Substitutions in a minibinder against a bacterial RNA 2',3'-cyclic phosphodiesterase

The target is a bacterial RNA 2',3'-cyclic phosphodiesterase, with this sequence: MDTIRSFIAIKIPDTIQEKLAGIQEKLKQADAHISWVNSENIHLTLKFLGNIQEKQVADIIAAIKESVQNIAPFQLQIGYAGAFPNIRFPRVIWVGVTDDEQNSLKTLQEDLESRLTRLGFESEQGRFQPHLTLGRVRSQKNRSNLLRAIESMTNVWVGEIPVKAIYLVQSELKPTGSEYTDLAEVKILSVK

The starting minibinder: QDEFDDYLDSLFEEYFREFLLQFYGEDIVEALFNGEEIDEPYEDLIVEQFKFYIEEQGLDEEFQ

Predicted starting complex, target first:
């Protein structure tokens, strides 16, 4: 009966978090009704697992370990602003993530998804669109100002992030926002 | 302009609500429309799925 709400993620360095906070501050000038992600919690989600049982944690960690055996540490490019479902009707405001030349992120995500499906987790029906969530729109207040602000940042450049580890994260919903606890860190080892 | 934008926003919310009800159920509708608790990565996944739903239904022309 003990369940853990969890997801698998790549973490973002402090220097990139600070730049993302700067983008959030500029967007706040639109004065729209948005729940902003604490910049310290901004991350790249690889897979939402939902409620898992404590007994499943070891098998999930093993799947993550196996998924990273085929890649070396890699870099991701962070830039351009966008929104889901789209910029004209934003509900989730994000900054984009671009894969390396070897498609390391895509390879990792596809292999991980396959392994988790064999463990009984549902495969996502949509496509993987890697992104860093900045905030979530909660009403139509000042929508026109928000749209202009997002459009002004579609070409923003943030930086690069090194991917050296994958995390299994527990999520606890609190009145002040989500609290995250690392259940595991799985390092990506250099290969020759 | 403002009246048309308000109409489109209302129409968009009706499609979103119908999508949520069809694929996720009333608990998720309440969470996303009334600000109840939901896991943040799950919320993002749901909204991303709605993006693909709009595209697959051919509704993106109505919201341009």
């Amino acid at each position: 009966m003990d369940t853990i709400r969890s997801f698998i993620a790549i973490k973002i360095p402090d220097t990139i978090q600070e730049k993302l906070a700067g983008i959030q501050e500029k967007l706040k000038q639109a004065d729209a009704h948005i729940s902003w992600v604490n910049s310290e919690n901004i991350h790249l989600t690889l897979k939402f697992l939902g409620n898992i049982q404590e007994k499943q944690v070891a098998d999930i960690i093993a799947a993550i370990k196996e998924s990273v055996q085929n890649i070396a540490p890699f870099q991701l490019q962070i830039g351009y602003a966008g929104a889901f479902p789209n910029i004209r009707f934003p509900r989730v405001i994000w900054v984009g993530v671009t894969d390396d030349e070897q498609n390391s992120l895509k390879t990792l995500q596809e292999d991980l998804e396959s392994r988790l499906t064999r463990l009984g987790f549902e495969s996502e029906q949509g496509r993987f669109q890697p992104h860093l969530t900045l905030g979530r729109v909660r009403s139509q207040k000042n929508r026109s100002n928000l749209l202009r602000a997002i459009e002004s940042m579609t070409n923003v450049w943030v930086g690069e992030i090194p991917v050296k580890a994958i995390y299994l994260v527990q999520s606890e919903l609190k009145p002040t926002g989500s609290e995250y606890t690392d259940l595991a860190e799985v390092k990506i080892l250099s290969v020759k | 302009q403002d009246e048309f934008d308000d109409y489109l926003d209302s129409l968009f919310e009706e499609y979103f609500r119908e999508f949520l009800l069809q694929f996720y159920g009333e608990d998720i509708v309440e969470a996303l429309f009334n600000g109840e608790e939901i896991d943040e990565p799950y919320e993002d996944l749901i909204v991303e799925q709605f993006k693909f739903y709009i595209e697959e239904q051919g509704l993106d022309e109505e919201f341009q």

All structures here, and the effect of every sequence change, were predicted by computer rather than measured.

The first mutant was Phe12→Asp, in the binder's first helix, where the phenylalanine lay against Pro85 and Phe89 in a target loop. Once this substitution was made, the binder was predicted to bind more loosely, and the starting design remained the template. The mutant could not be placed reliably on the target, so there were no new contacts to read. A short, charged side chain was probably a poor partner for those nonpolar rings.

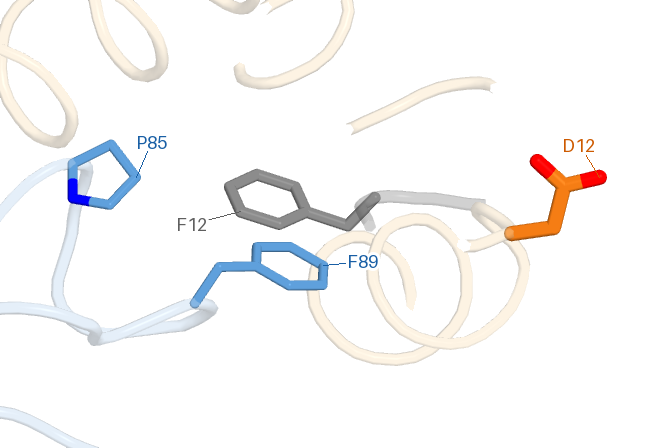
Phe12→Asp laid onto the earlier pose near target Pro85 and Phe89, with the old side chain gray, the new one orange and target residues blue. The close-ups each come from a single predicted structure, whose polar contacts are dashed; some don't hold up in repeat predictions, and the text doesn't count them.

Leu32→Tyr changed a residue in the second helix that only grazed the target's Arg91. With tyrosine in place, the binder was expected to bind far better, and this became the template. Tyr32 also just brushed Arg91, so its own contacts did not explain the gain. Elsewhere, binder Gln49 gained a hydrogen bond to the backbone of target Arg127, and binder Phe52 reached target Phe128. The effect may have been indirect, through how the binder's helices sat together.

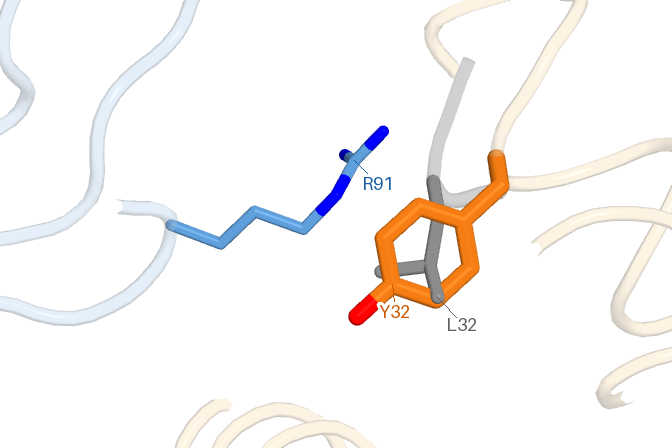
Leu32→Tyr beside target Arg91.

Glu48→Asp shortened a side chain in the third helix that rested on target Phe84 and hydrogen-bonded to the backbone of target Gln129. With this substitution, the modelled association deteriorated sharply, and the template was kept. No dependable pose emerged. Aspartate has the same charge with one less methylene, so the likely problem was reaching that backbone while still lying against the ring.

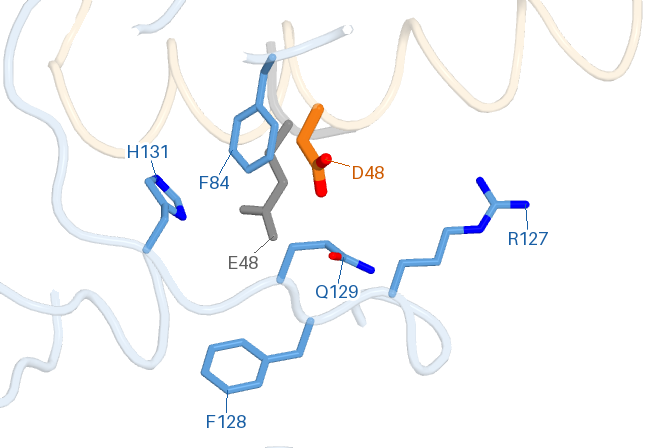
Glu48→Asp with target Phe84, Arg127, Phe128, Gln129 and His131.

Val47→Tyr altered the neighbouring position, where valine touched target Phe84, Arg91 and Val92. The predicted interaction was favoured, and Tyr47 was carried forward. The tyrosine kept Arg91 and Val92 but gave up Phe84, while binder Lys51 picked up target Gln129 and binder Phe12 replaced Phe16 against Arg91. An aromatic ring can lie along an arginine side chain, which may have suited this spot better than a small aliphatic group.

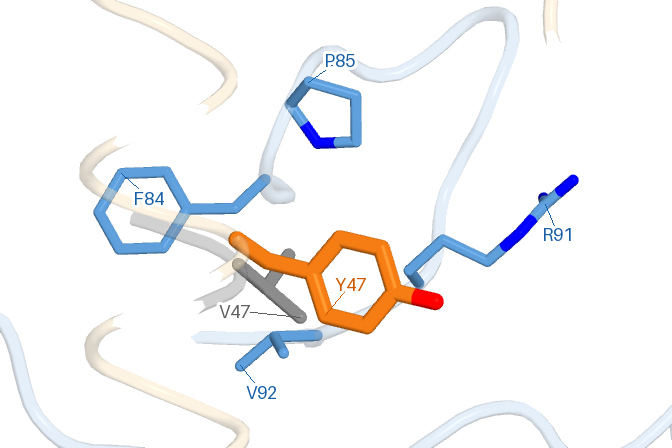
Val47→Tyr with target Phe84, Pro85, Arg91 and Val92.

Tyr42→Ile, near the start of the third helix, replaced a ring that leaned on the target's Phe48. In terms of predicted binding, it was a step backward, and Tyr42 stayed. Isoleucine still met that phenylalanine, but binder Leu45 lost it, and binder Pro41 and Asp44 lost their packing with target Phe7 and Thr133, respectively. Despite some gains farther along, the beta-branched side chain may have seated this end of the helix less well.

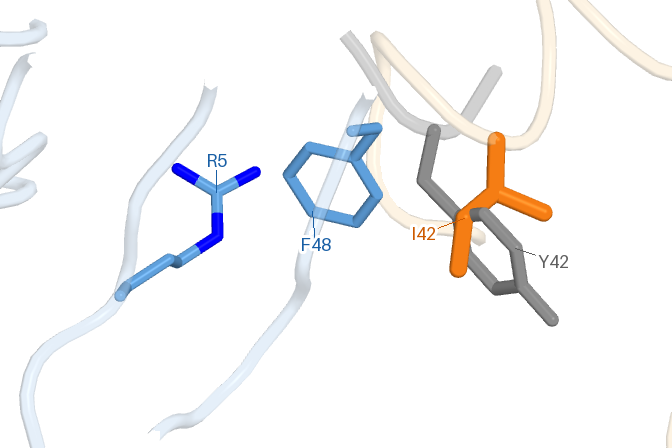
Tyr42→Ile with target Arg5 and Phe48.

Gln49→Asn trimmed a third-helix residue that touched target Glu124 and hydrogen-bonded to both the backbone and side chain of target Arg127. The resulting binder was predicted to hold the target much more loosely and was set aside. Asparagine made only glancing contact with Glu124, the hydrogen bonds disappeared, and binder Phe52 came off target Phe128. The amide was apparently useful only if it could reach the loop.

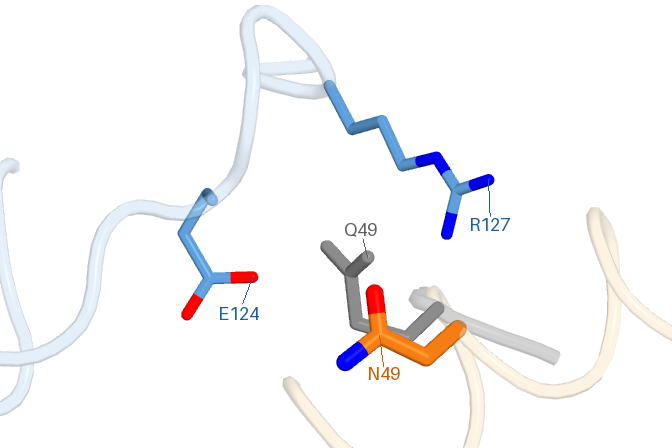
Gln49→Asn with target Glu124 and Arg127.

Asp9→Leu + Phe12→Gln changed the first helix, where Asp9 formed a salt bridge with target Arg143 and Phe12 contacted target Pro85, Phe89 and Arg91. This pair plausibly bound better, going by the prediction, and became the template. Leu9 settled against target Phe89 and Gln140, Gln12 hydrogen-bonded to target Asn86 and the Phe89 backbone, and binder Asp5 took over the Arg143 salt bridge. Neither substitution could be credited alone. Position 12 evidently did not have to be aromatic, though: with leucine covering Phe89, a neutral amide may have engaged the loop in a way the earlier aspartate could not.

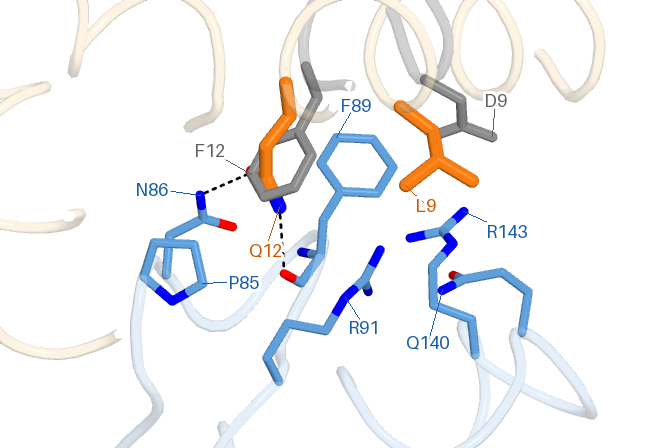
Asp9→Leu + Phe12→Gln with target Pro85, Asn86, Phe89, Arg91, Gln140 and Arg143.

In Asp5→Leu + Lys51→Ile, the first-helix aspartate had paired with target Arg88 and Arg143 and touched Phe89. The third-helix lysine had lain across target Phe84 and Pro85 and hydrogen-bonded to Gln129. With both replaced, the computed association was far poorer, so neither was kept. The mutant had no trustworthy placement. Both substitutions removed polar groups that had partners on the target, and either or both could have been responsible.

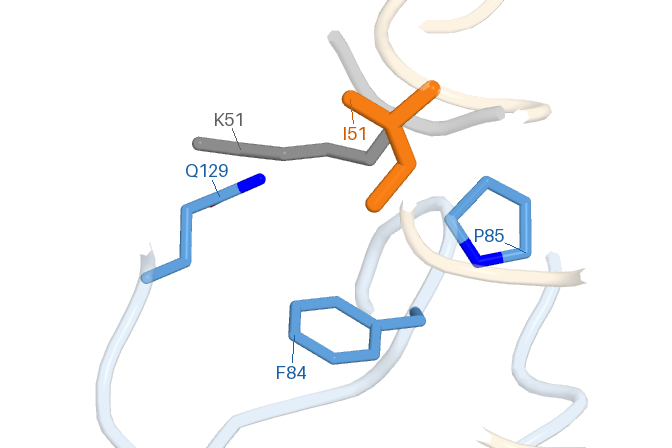
Lys51→Ile with target Phe84, Pro85 and Gln129.

Asp39→Thr fell in the loop before the third helix, where the aspartate formed a salt bridge with target Arg5 and touched target Phe48. Interaction was predicted to be strongly disfavoured, and the template stood. Threonine hardly reached Arg5, and binder Pro41 lost target Phe7. A hydroxyl cannot supply the carboxylate's charge, which had probably helped anchor this loop to the target's strands.

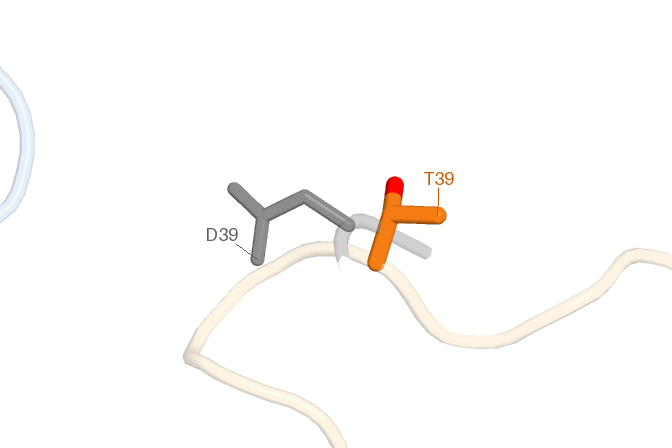
Asp39→Thr, with the old binder laid onto the new pose and no target residue close enough to draw.

Leu9→Met + Glu56→Tyr replaced the leucine against target Phe89 and Gln140, along with a third-helix glutamate that formed a salt bridge with target Arg127. For predicted binding, this was a large step down from the template and was dropped. Methionine kept the leucine's partners, whereas Tyr56 found no consistent contact. The missing salt bridge was the more obvious suspect, but the substitutions were not tested separately.

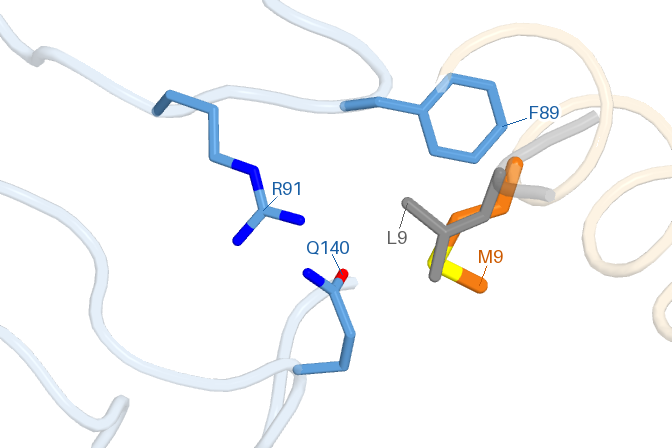
Leu9→Met with target Phe89, Arg91 and Gln140.

Phe63→Ser, in the fourth helix, removed a ring that sat against target Phe89. Once it was introduced, the binder was expected to bind far more weakly, so Phe63 was retained. Serine had no lasting contact with the target. Binder Gln12 also lost its hydrogen bonds to target Asn86 and Phe89, and binder Asp5 left Phe89. The large ring had probably both covered this loop and helped hold the first helix in register with it.

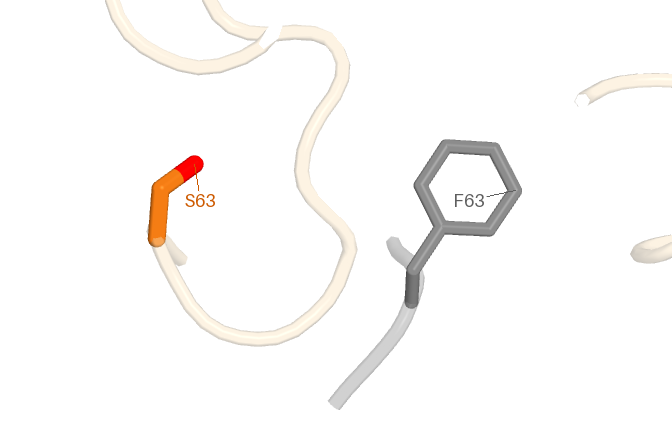
Phe63→Ser, with the old binder laid onto the new pose and no target residue near enough to show.

Leu9→Val + Glu48→Leu changed the leucine touching target Phe89 and Gln140 and the glutamate linking target Phe84 to the Gln129 backbone. The prediction was for much worse binding, and the template was unchanged. Valine kept the same partners. Leu48 touched Phe84 and Gln129 but could not hydrogen-bond, and binder Gln49 lost its bond to the target's Arg127 backbone. Valine may have contributed, but together with the aspartate mutant this suggested that position 48 needed both length and a polar tip.

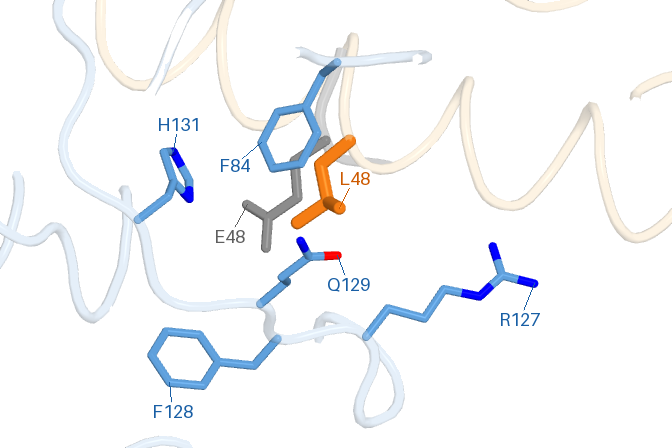
Glu48→Leu with target Phe84, Arg127, Phe128, Gln129 and His131.

Phe52→Trp enlarged a third-helix ring that lay along target Arg127, Phe128 and Gln129. In the model, the association deteriorated greatly, and phenylalanine stayed. Tryptophan touched target Gly126, Arg127 and Gln129 but not Phe128. It hydrogen-bonded to the Arg127 backbone, while binder Gln49 lost its own bond there. The bulkier ring seemed to have disrupted a close fit, which its new hydrogen bond did not make up for.

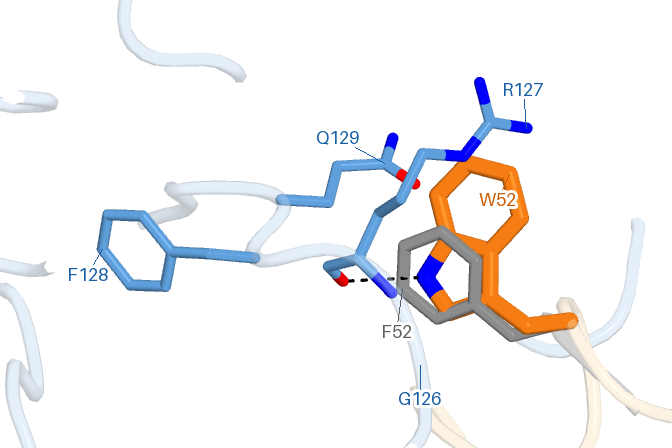
Phe52→Trp with target Gly126, Arg127, Phe128 and Gln129.

Tyr42→Ile was then tried on the current template, where the tyrosine still rested on target Phe48. Under this substitution, predicted interaction was disfavoured, and it was not adopted. Isoleucine kept that contact, but binder Pro41 again lost target Phe7. Binder Asp39 also left Phe48, and binder Glu40 lost a hydrogen bond to target Ser178 while gaining a salt bridge with Arg138. As before, the cost seemed to come from unsettling the neighbours.

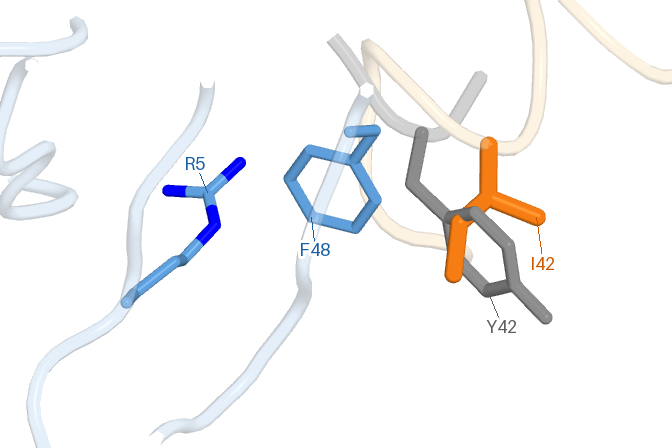
Tyr42→Ile next to target Arg5 and Phe48.

Pro41→Val + Tyr42→Leu replaced that tyrosine against target Phe48 together with the proline touching target Phe7 and Phe48. In terms of computed binding, the pair was an improvement and became the template. Val41 kept both phenylalanines and added target Thr45, while Leu42 stayed on Phe48. A ring was therefore not essential at position 42. Leucine suits a helix better than isoleucine, and valine may have filled the hydrophobic patch more fully, but their contributions could not be separated.

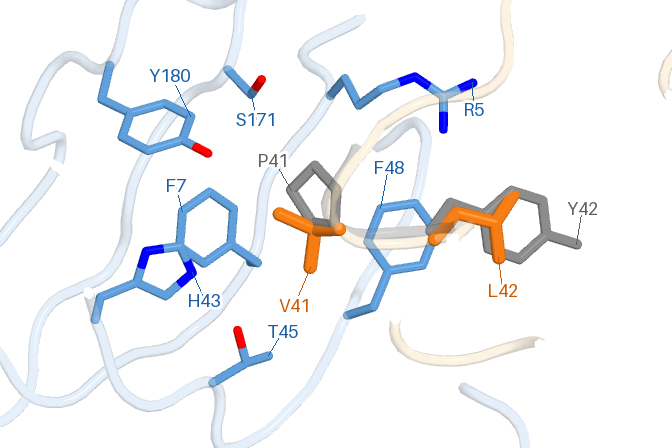
Pro41→Val + Tyr42→Leu with target Arg5, Phe7, His43, Thr45, Phe48, Ser171 and Tyr180.

That mutant was the best overall, with a confidently modelled interface and far better predicted binding than the start. It carried Asp9→Leu + Phe12→Gln + Leu32→Tyr + Pro41→Val + Tyr42→Leu + Val47→Tyr.

Its sequence: QDEFDDYLLSLQEEYFREFLLQFYGEDIVEAYFNGEEIDEVLEDLIYEQFKFYIEEQGLDEEFQ

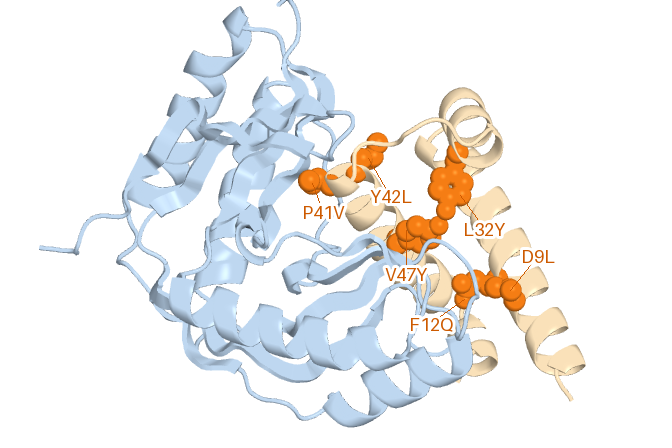
The whole final complex, with the target pale blue, the binder pale orange and side chains that differ from the start as orange spheres.

The predictions favoured a binder whose third helix carried most of the interface, with acidic residues facing the target's arginines. Binder Asp39 against Arg5 had the clearest support, while Asp5 against Arg88 and Arg143, and Glu56 against Arg127, were only changed in pairs. Binder Glu40, Glu43 and Asp44 paired with target Arg136 or Arg138 but were never varied.

Along the target loop from Glu124 to Gln129, the models preferred the reach of binder Glu48 and Gln49 and a ring the size of Phe52. Around target Phe89, they favoured Phe63 and the combination of hydrophobic Leu9 with hydrogen-bonding Gln12. They also favoured Val41 with Leu42 over target Phe7 and Phe48, and tyrosines at 47 and 32 near target Arg91, the latter for unclear reasons. The changes they argued against were shortening the polar side chains at 48 and 49, removing charges with target partners, enlarging 52, shrinking 63, and putting aspartate at 12 or isoleucine at 42 on its own.